# Nanobody substitutions at the surface of a bacterial DUF1905 protein

The nanobody covered a surface of strands and loops on a bacterial DUF1905 domain-containing protein, where hydrophobic side chains lay among charged and polar ones. All structures and binding effects described here came from computation, and none was measured.

Target sequence: MNNKTYEFIAEIKKVPDIDGAYIEFPYDIKQEFGKGRVKVSATFNGESYNGSLVNMGLKNEDGSICYIIGIRKDIRQKINKQVGEKIKVTIKERE

Starting nanobody sequence: DVQLQASGGGSVQAGGSLRLSCVASQNISLIFWMGWYRQVPGSQRERVALIFAEELDYAGSVEGRFTISRDNAKNSIYLQMNNLKPEDSAVYYCRAYHQRSYWGQGTQVTVSS

Structure prediction before any mutation:
């Protein structure tokens, strides 16, 4: 298990066709964690959320896999941020 | 393209239970989101339940009675429908988004008083 904490700024992206949103993880999780799906403890502008970094078919500009994590509507409401806005994200692997 | 096969519909008395299944032709761990919709004649399809990553979303009318789940090993999602009411009678459709939206064929649920 990787004990690093990743901190970065990210834009809230819209999930197509439904009322959902996600954040792109700007690192390669195979390289960072040695696996293609990682359970994580996240914060979004300080608000805690347990989720996973997953491959949902998105690609980075260089053709590599763009991993994502969902950000729930109640979390977006608590931090008063919406799709298109930038937030501070922290990510740490969990059990 | 994603092909979706829904099943498990039927007739049940009010208060009963049914479990719907939807099998996908692709690995569902790579499908952006999936869910269940339902439609009565003359109306638009309405959202029942969705799964996106590890997040579940339910229509208010079914929350507490219906449970969506996924089984990646079987390439399937399920809708467990408990305490069924006559107003739950509809054709239920499985939907998946993978670069675009795909729909399964419907399965009829009929709840009699």
């Amino acid at each position: 298990m990787n004990n690093k904490t990743y901190e970065f700024i990210a834009e809230i992206k819209k999930v197509p066709d439904i009322d959902g949103a996600y954040i792109e993880f700007p690192y390669d999780i195979k390289q960072e964690f040695g696996k293609g799906r990682v359970k994580v403890s996240a914060t979004f502008n300080g608000e805690s959320y347990n989720g996973s970094l997953v491959n949902m078919g998105l690609k980075n500009e260089d053709g590599s896999i763009c991993y994502i994590i969902g950000i729930r509507k109640d979390i977006r409401q608590k931090i008063n941020k919406q799709v298109g806005e930038k937030i501070k994200v922290t990510i740490k692997e969990r059990e | 393209d994603v092909q979706l096969q829904a099943s498990g519909g039927g007739s049940v008395q009010a208060g009963g239970s049914l479990r719907l299944s939807c099998v996908a032709s692709q690995n569902i761990s790579l499908i952006f989101w999936m869910g269940w919709y339902r439609q009565v004649p003359g109306s638009q399809r309405e959202r029942v339940a969705l799964i996106f990553a590890e997040e579940l979303d339910y229509a208010g009318s079914v929350e507490g009675r219906f449970t969506i789940s996924r089984d990646n090993a079987k390439n399937s999602i399920y809708l467990q429908m408990n305490n069924l009411k006559p107003e739950d009678s509809a054709v239920y459709y499985c939907r998946a988004y993978h670069q675009r939206s795909y729909w399964g064929q419907g399965t009829q649920v009929t709840v009699s008083s």

In the starting model, binder Phe32, Trp33, Leu50, Phe52 and Tyr97 gathered around the target loop from Val15 to Ile18, and binder Arg95 formed a salt bridge with Asp17 in that loop. Binder Glu54 paired with target Arg37, while binder Glu55 met target Tyr49 and Arg72. Each design was compared with the parent sequence, meaning the best one found up to that point.

## CDR1 and its neighbors

Changing binder leucine 30 to threonine left predicted binding about the same. Leucine had rested against target Asn55, whereas threonine only grazed Asn55, Met56 and Gly57, suggesting that the leucine contact contributed little. The substitution was not kept.

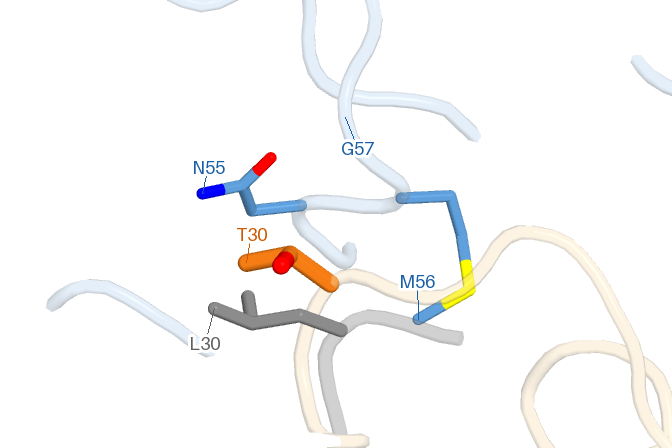
Leucine 30 (gray) to threonine (orange), with target Asn55, Met56 and Gly57 in blue. Each close-up shows one of several predicted models, with close polar atoms joined by dashes; the text goes by what most predictions agree on, which may be fewer bonds.

The substitution of phenylalanine 32 to tyrosine was predicted to diminish binding greatly. Phenylalanine had nestled among target Val15, Pro16, Tyr22 and Met56, and this largely hydrophobic site may not accommodate an added hydroxyl. The variant could not be placed reliably on the target, so its contacts were unknown.

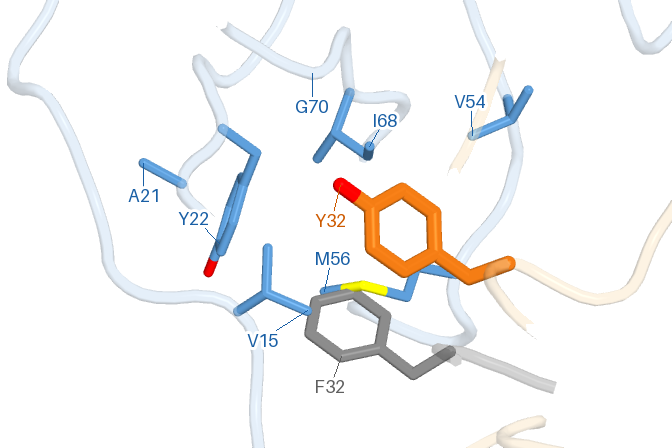
Phenylalanine 32 to tyrosine, with target residues including Val15, Tyr22, Met56 and Ile68.

A design combining leucine 30 to phenylalanine, phenylalanine 32 to tyrosine and, in CDR2, phenylalanine 52 to arginine underperformed severely in silico. It had no dependable binding arrangement. Arginine brought a charge where Phe52 had met target Val15, Tyr22 and Ile68, but Tyr32 alone had already produced a large loss, so the other effects could not be separated.

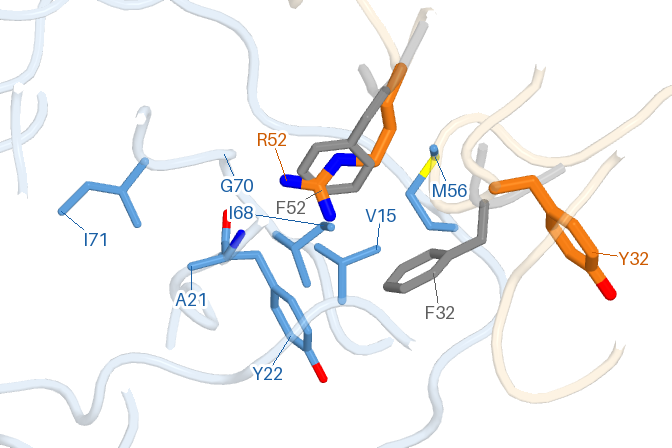
Phenylalanine 32 to tyrosine and phenylalanine 52 to arginine, overlaid on the parent pose near target Val15, Tyr22, Met56 and Ile68.

With leucine 30 to valine, predicted binding was essentially unchanged, and the parent sequence stayed. Like threonine, valine only brushed target Asn55, Met56 and Gly57, again implying that a large side chain was unnecessary here.

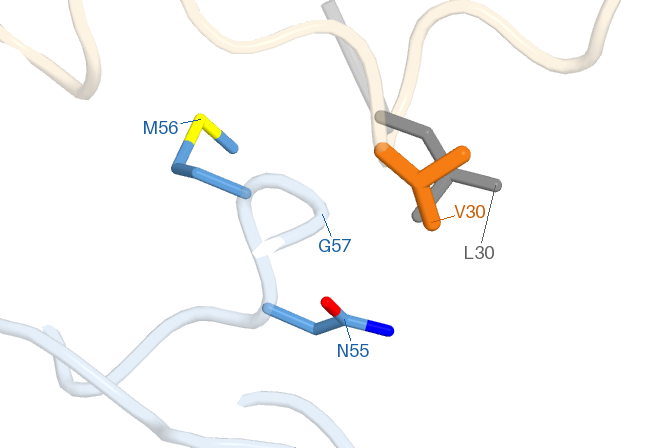
Leucine 30 to valine, beside target Asn55, Met56 and Gly57.

Together, isoleucine 31 to valine, phenylalanine 32 to valine and glutamate 54 to leucine gave a far poorer predicted binder. Ile31 had scarcely reached target Met56, but the other substitutions shrank a well-packed side chain and removed the carboxylate that bonded to target Arg37 and Ser52. Either loss could have mattered, and no trustworthy pose emerged to distinguish them.

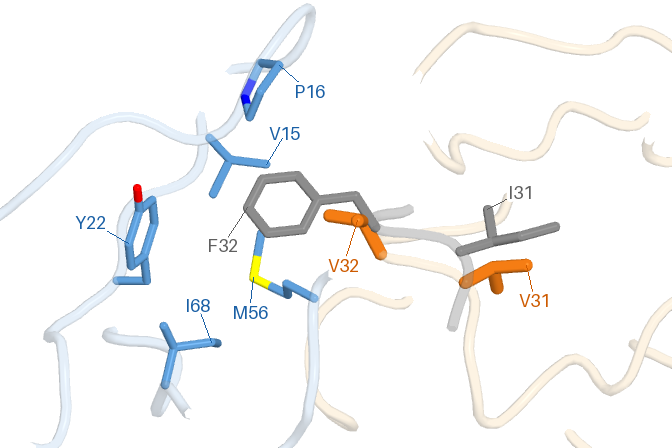
Phenylalanine 32 to valine and isoleucine 31 to valine, with target Val15, Pro16, Tyr22, Met56 and Ile68.

The design carrying leucine 30 to threonine, phenylalanine 32 to methionine and alanine 53 to glutamine outperformed the parent sequence in silico and replaced it. Met32 kept contact with target Val15, Pro16 and Met56 and exchanged Tyr22 for Leu58, while Thr30 and Gln53 touched the target only lightly. Binder Phe52 lost target Tyr22 and Ile68, and binder Glu54 left target Arg37 for Tyr49 and Arg72. A flexible hydrophobic residue at position 32 may have allowed this rearrangement, although the gain could not be assigned to any one substitution.

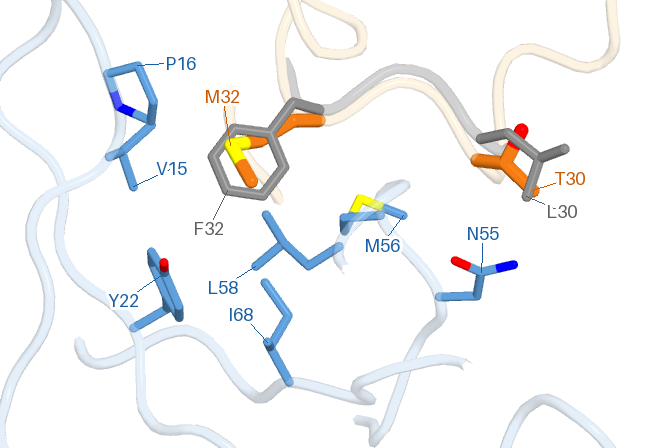
Phenylalanine 32 to methionine and leucine 30 to threonine, with target residues including Val15, Pro16, Asn55, Met56 and Leu58.

On this new parent sequence, serine 29 to valine made predicted binding much weaker. Serine had made only glancing contact with target Arg37, Asn55 and Met56, and the variant had no reliable pose. The contacts did not explain the loss, though a branched side chain might have disturbed the shape of CDR1.

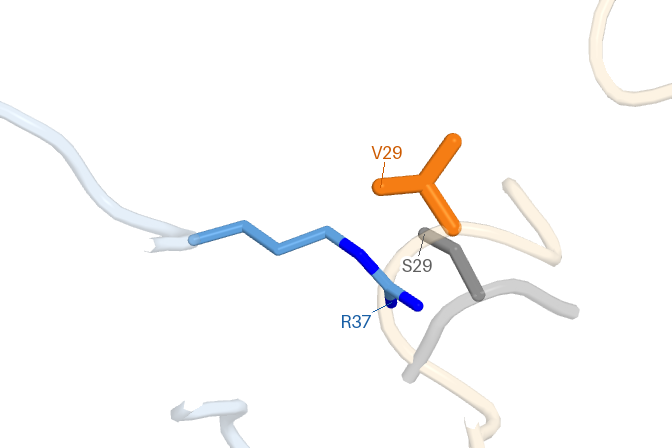
Serine 29 to valine, near target Arg37.

## Around the target's Val15 and Met56 loops

In CDR3, tyrosine 97 to arginine was predicted to diminish binding sharply. Arginine preserved the contact with target Pro16 and added a salt bridge to Asp17. However, binder Glu54 no longer lay against target Tyr49 and Arg72, binder Gln99 lost its hydrogen bond to the target Gly57 backbone, and binder Arg70 approached the like-charged target Arg37. These changes apparently outweighed the new charge pair.

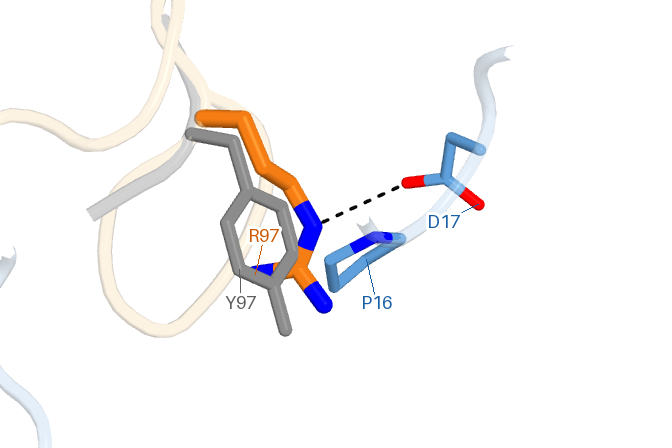
Tyrosine 97 to arginine, with target Pro16 and Asp17.

The design with phenylalanine 52 to valine was expected to be a weaker binder. The ring had covered target Val15 and Gly70, whereas valine met Val15 and Ile18. Binder Glu54 also returned from target Tyr49 and Arg72 to Arg37, suggesting that the ring helped to position CDR2.

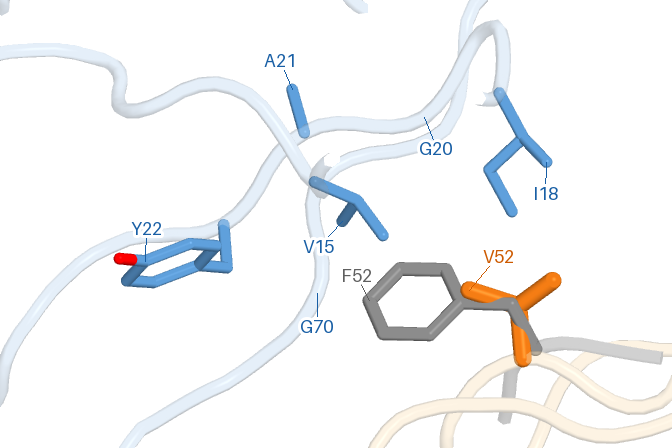
Phenylalanine 52 to valine, with target residues including Val15, Ile18 and Gly70.

Predicted binding was far weaker after the substitution of tyrosine 97 to valine. The model gave no credible placement for this variant. Aromatic rings often stack well on proline, and valine may have been too short to replace tyrosine against target Pro16.

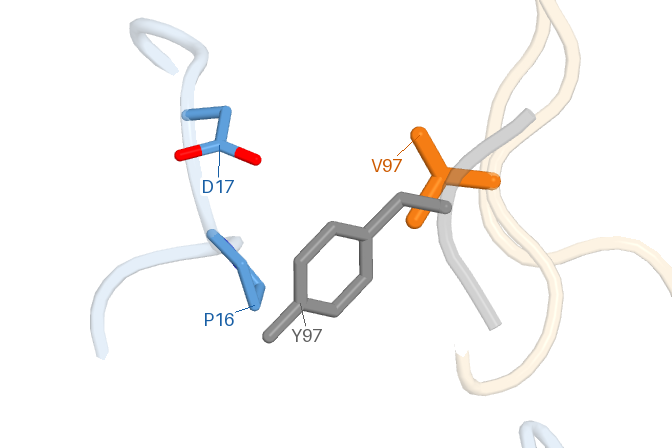
Tyrosine 97 to valine, beside target Pro16 and Asp17.

Combining threonine 30 to methionine, phenylalanine 52 to isoleucine and glutamine 53 to threonine produced a much poorer predicted binder. Met30 remained peripheral, Thr53 settled against target Met56, and Ile52 exchanged target Gly70 for Ile18. Binder Glu54 again moved from target Tyr49 and Arg72 to Arg37. This resembled the Val52 design, but loss of the ring could not be singled out as the cause.

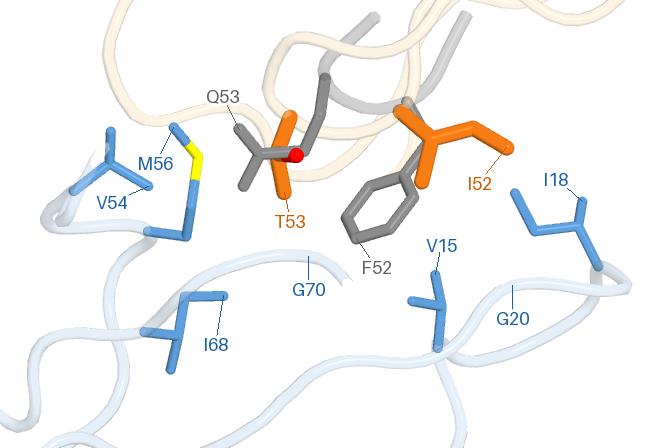
Phenylalanine 52 to isoleucine and glutamine 53 to threonine, with target residues including Val15, Ile18, Met56 and Gly70.

The threonine 30 to valine design underperformed in silico. Both residues merely skimmed target Asn55, Met56 and Gly57, so local contacts did not account for the difference. Farther away, binder Glu54 lost its packing against target Tyr49 and Arg72, and binder Gln99 lost its bond to target Gly57. Valine had been neutral in the starting sequence, so its effect seemed to depend on context.

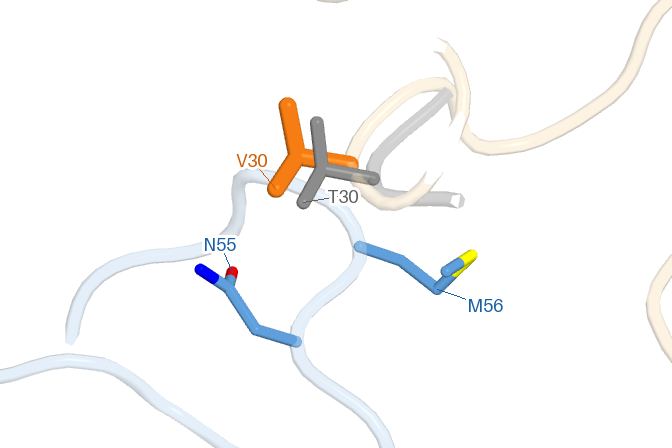
Threonine 30 to valine, near target Asn55 and Met56.

Isoleucine 31 to valine, leucine 50 to arginine and arginine 95 to lysine were jointly predicted to diminish binding. Val31 stayed at the fringe of target Met56, Lys95 retained the salt bridge to target Asp17, and Arg50 kept target Ile18 while adding a hydrogen bond to the Asp17 backbone. The cost may have arisen elsewhere, as binder Met32 lost target Pro16 and binder Glu54 no longer rested on target Tyr49 and Arg72. The parent sequence was again retained.

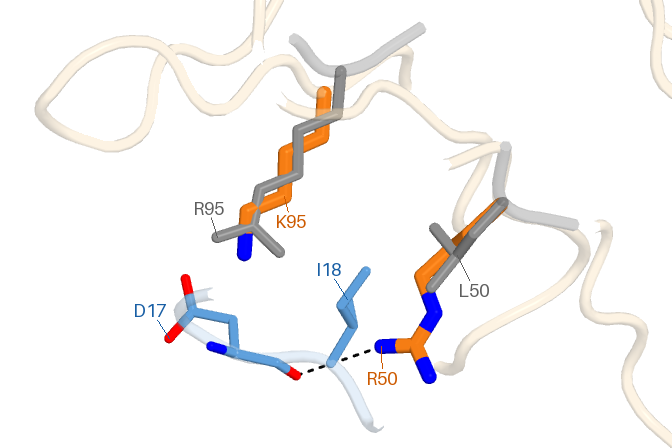
Leucine 50 to arginine and arginine 95 to lysine, with target Asp17 and Ile18.

## CDR2 and the surface around target Tyr49 and Arg72

Changing glutamate 55 to leucine gave a design expected to be a much weaker binder. Glutamate had lain along target Arg72 and accepted a hydrogen bond from the Lys73 backbone. Leucine, whose side chain cannot form that bond, made no consistent target contact, and neighboring binder Glu54 lost target Tyr49 and Arg72. This basic patch appeared to favor a polar, acidic partner.

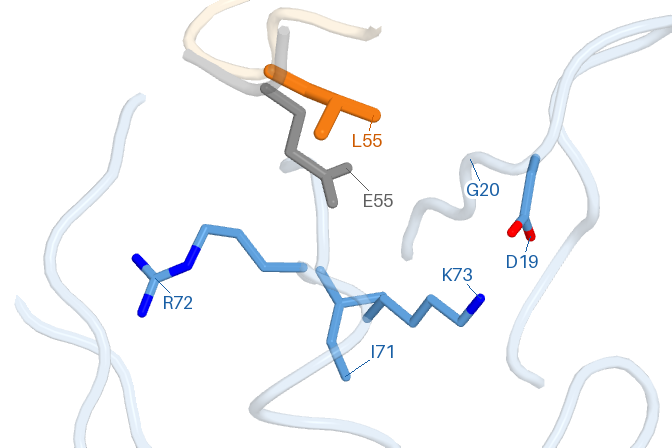
Glutamate 55 to leucine, with target residues including Ile71, Arg72 and Lys73.

The substitution of glutamate 54 to aspartate was predicted to boost binding and was carried into the parent sequence. Aspartate kept both the hydrogen bond and the packing with target Tyr49, and it formed a salt bridge with target Arg72, which glutamate had only leaned against. Shortening the side chain by one methylene probably placed the same charge in a better position.

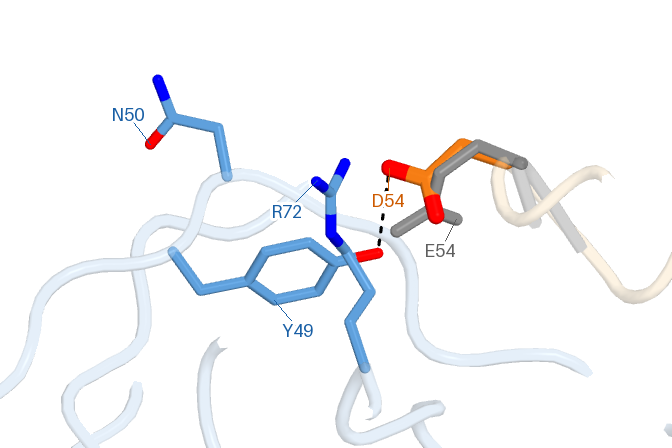
Glutamate 54 to aspartate, with target Tyr49, Asn50 and Arg72.

## CDR3 and CDR2 beside target Pro16 and Gly70

With Asp54 in place, tyrosine 97 to asparagine yielded a poorer predicted binder. Asparagine hydrogen-bonded to target Asp17, but neither it nor binder Met32 lay against target Pro16, and Met32 gained target Ile68. Taken with the arginine and valine designs, this suggested that the tyrosine ring was worth more than an extra polar contact with Asp17.

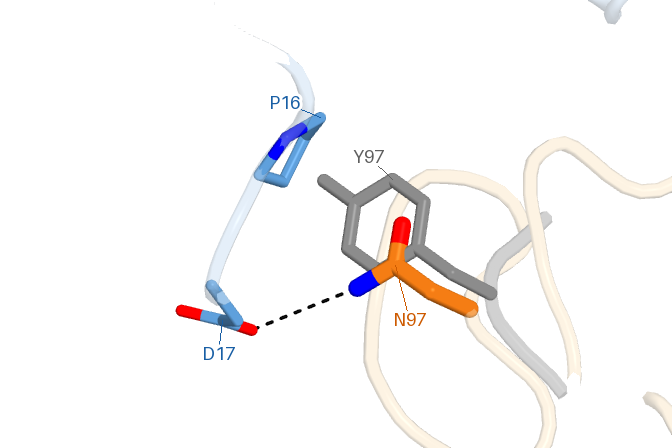
Tyrosine 97 to asparagine, near target Pro16 and Asp17.

Glutamine 53 to isoleucine made little difference to predicted binding and was not adopted. In the parent sequence, glutamine now hydrogen-bonded to the target Gly70 backbone, whereas isoleucine fitted against target Val54, Met56 and Ile68. Binder Phe52 lost target Gly70 and binder Asp54 lost target Tyr49, so the hydrophobic gains may have roughly balanced the losses.

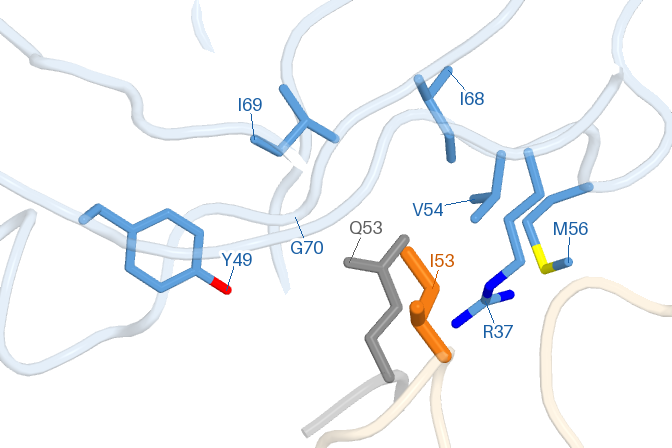
Glutamine 53 to isoleucine, with target residues including Val54, Met56, Ile68 and Gly70.

## The whole interface

The best design combined leucine 30 to threonine, phenylalanine 32 to methionine, alanine 53 to glutamine and glutamate 54 to aspartate. It far outperformed the starting nanobody in silico, and its interface was modelled with confidence.

Final nanobody sequence: DVQLQASGGGSVQAGGSLRLSCVASQNISTIMWMGWYRQVPGSQRERVALIFQDELDYAGSVEGRFTISRDNAKNSIYLQMNNLKPEDSAVYYCRAYHQRSYWGQGTQVTVSS

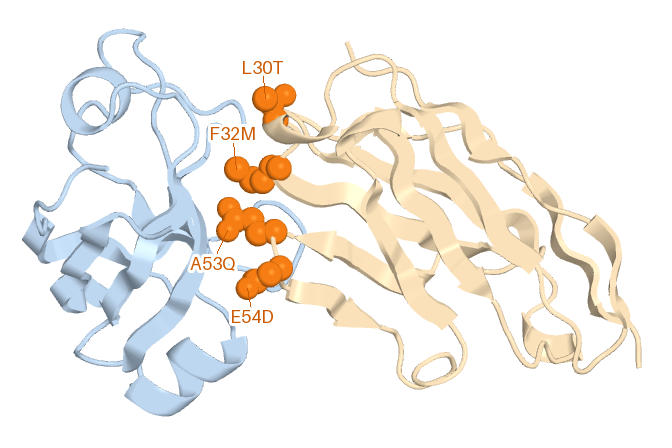
The final complex, with the target in pale blue, the binder in pale orange and the side chains that differ from the start as orange spheres.

The predictions favored a binder that enclosed the target's Val15 to Ile18 loop with hydrophobic side chains: methionine at position 32, in the company of Thr30 and Gln53, and aromatic rings at 52 and 97. Binder Trp33, Leu50 and Arg95, the last paired with target Asp17, completed this grip, although none was varied alone. The predictions also favored acidic residues facing target Tyr49, Arg72 and Lys73, with a short aspartate at binder position 54 and glutamate at 55.

Binder position 53 accepted either glutamine or isoleucine, while tolerance at 30 depended on the surrounding sequence. The models disfavored tyrosine at 32, valine at 29, a small aliphatic residue at 52, leucine at 55 and every replacement tried for Tyr97. New polar contacts with target Asp17 brought no predicted benefit when packing was lost elsewhere.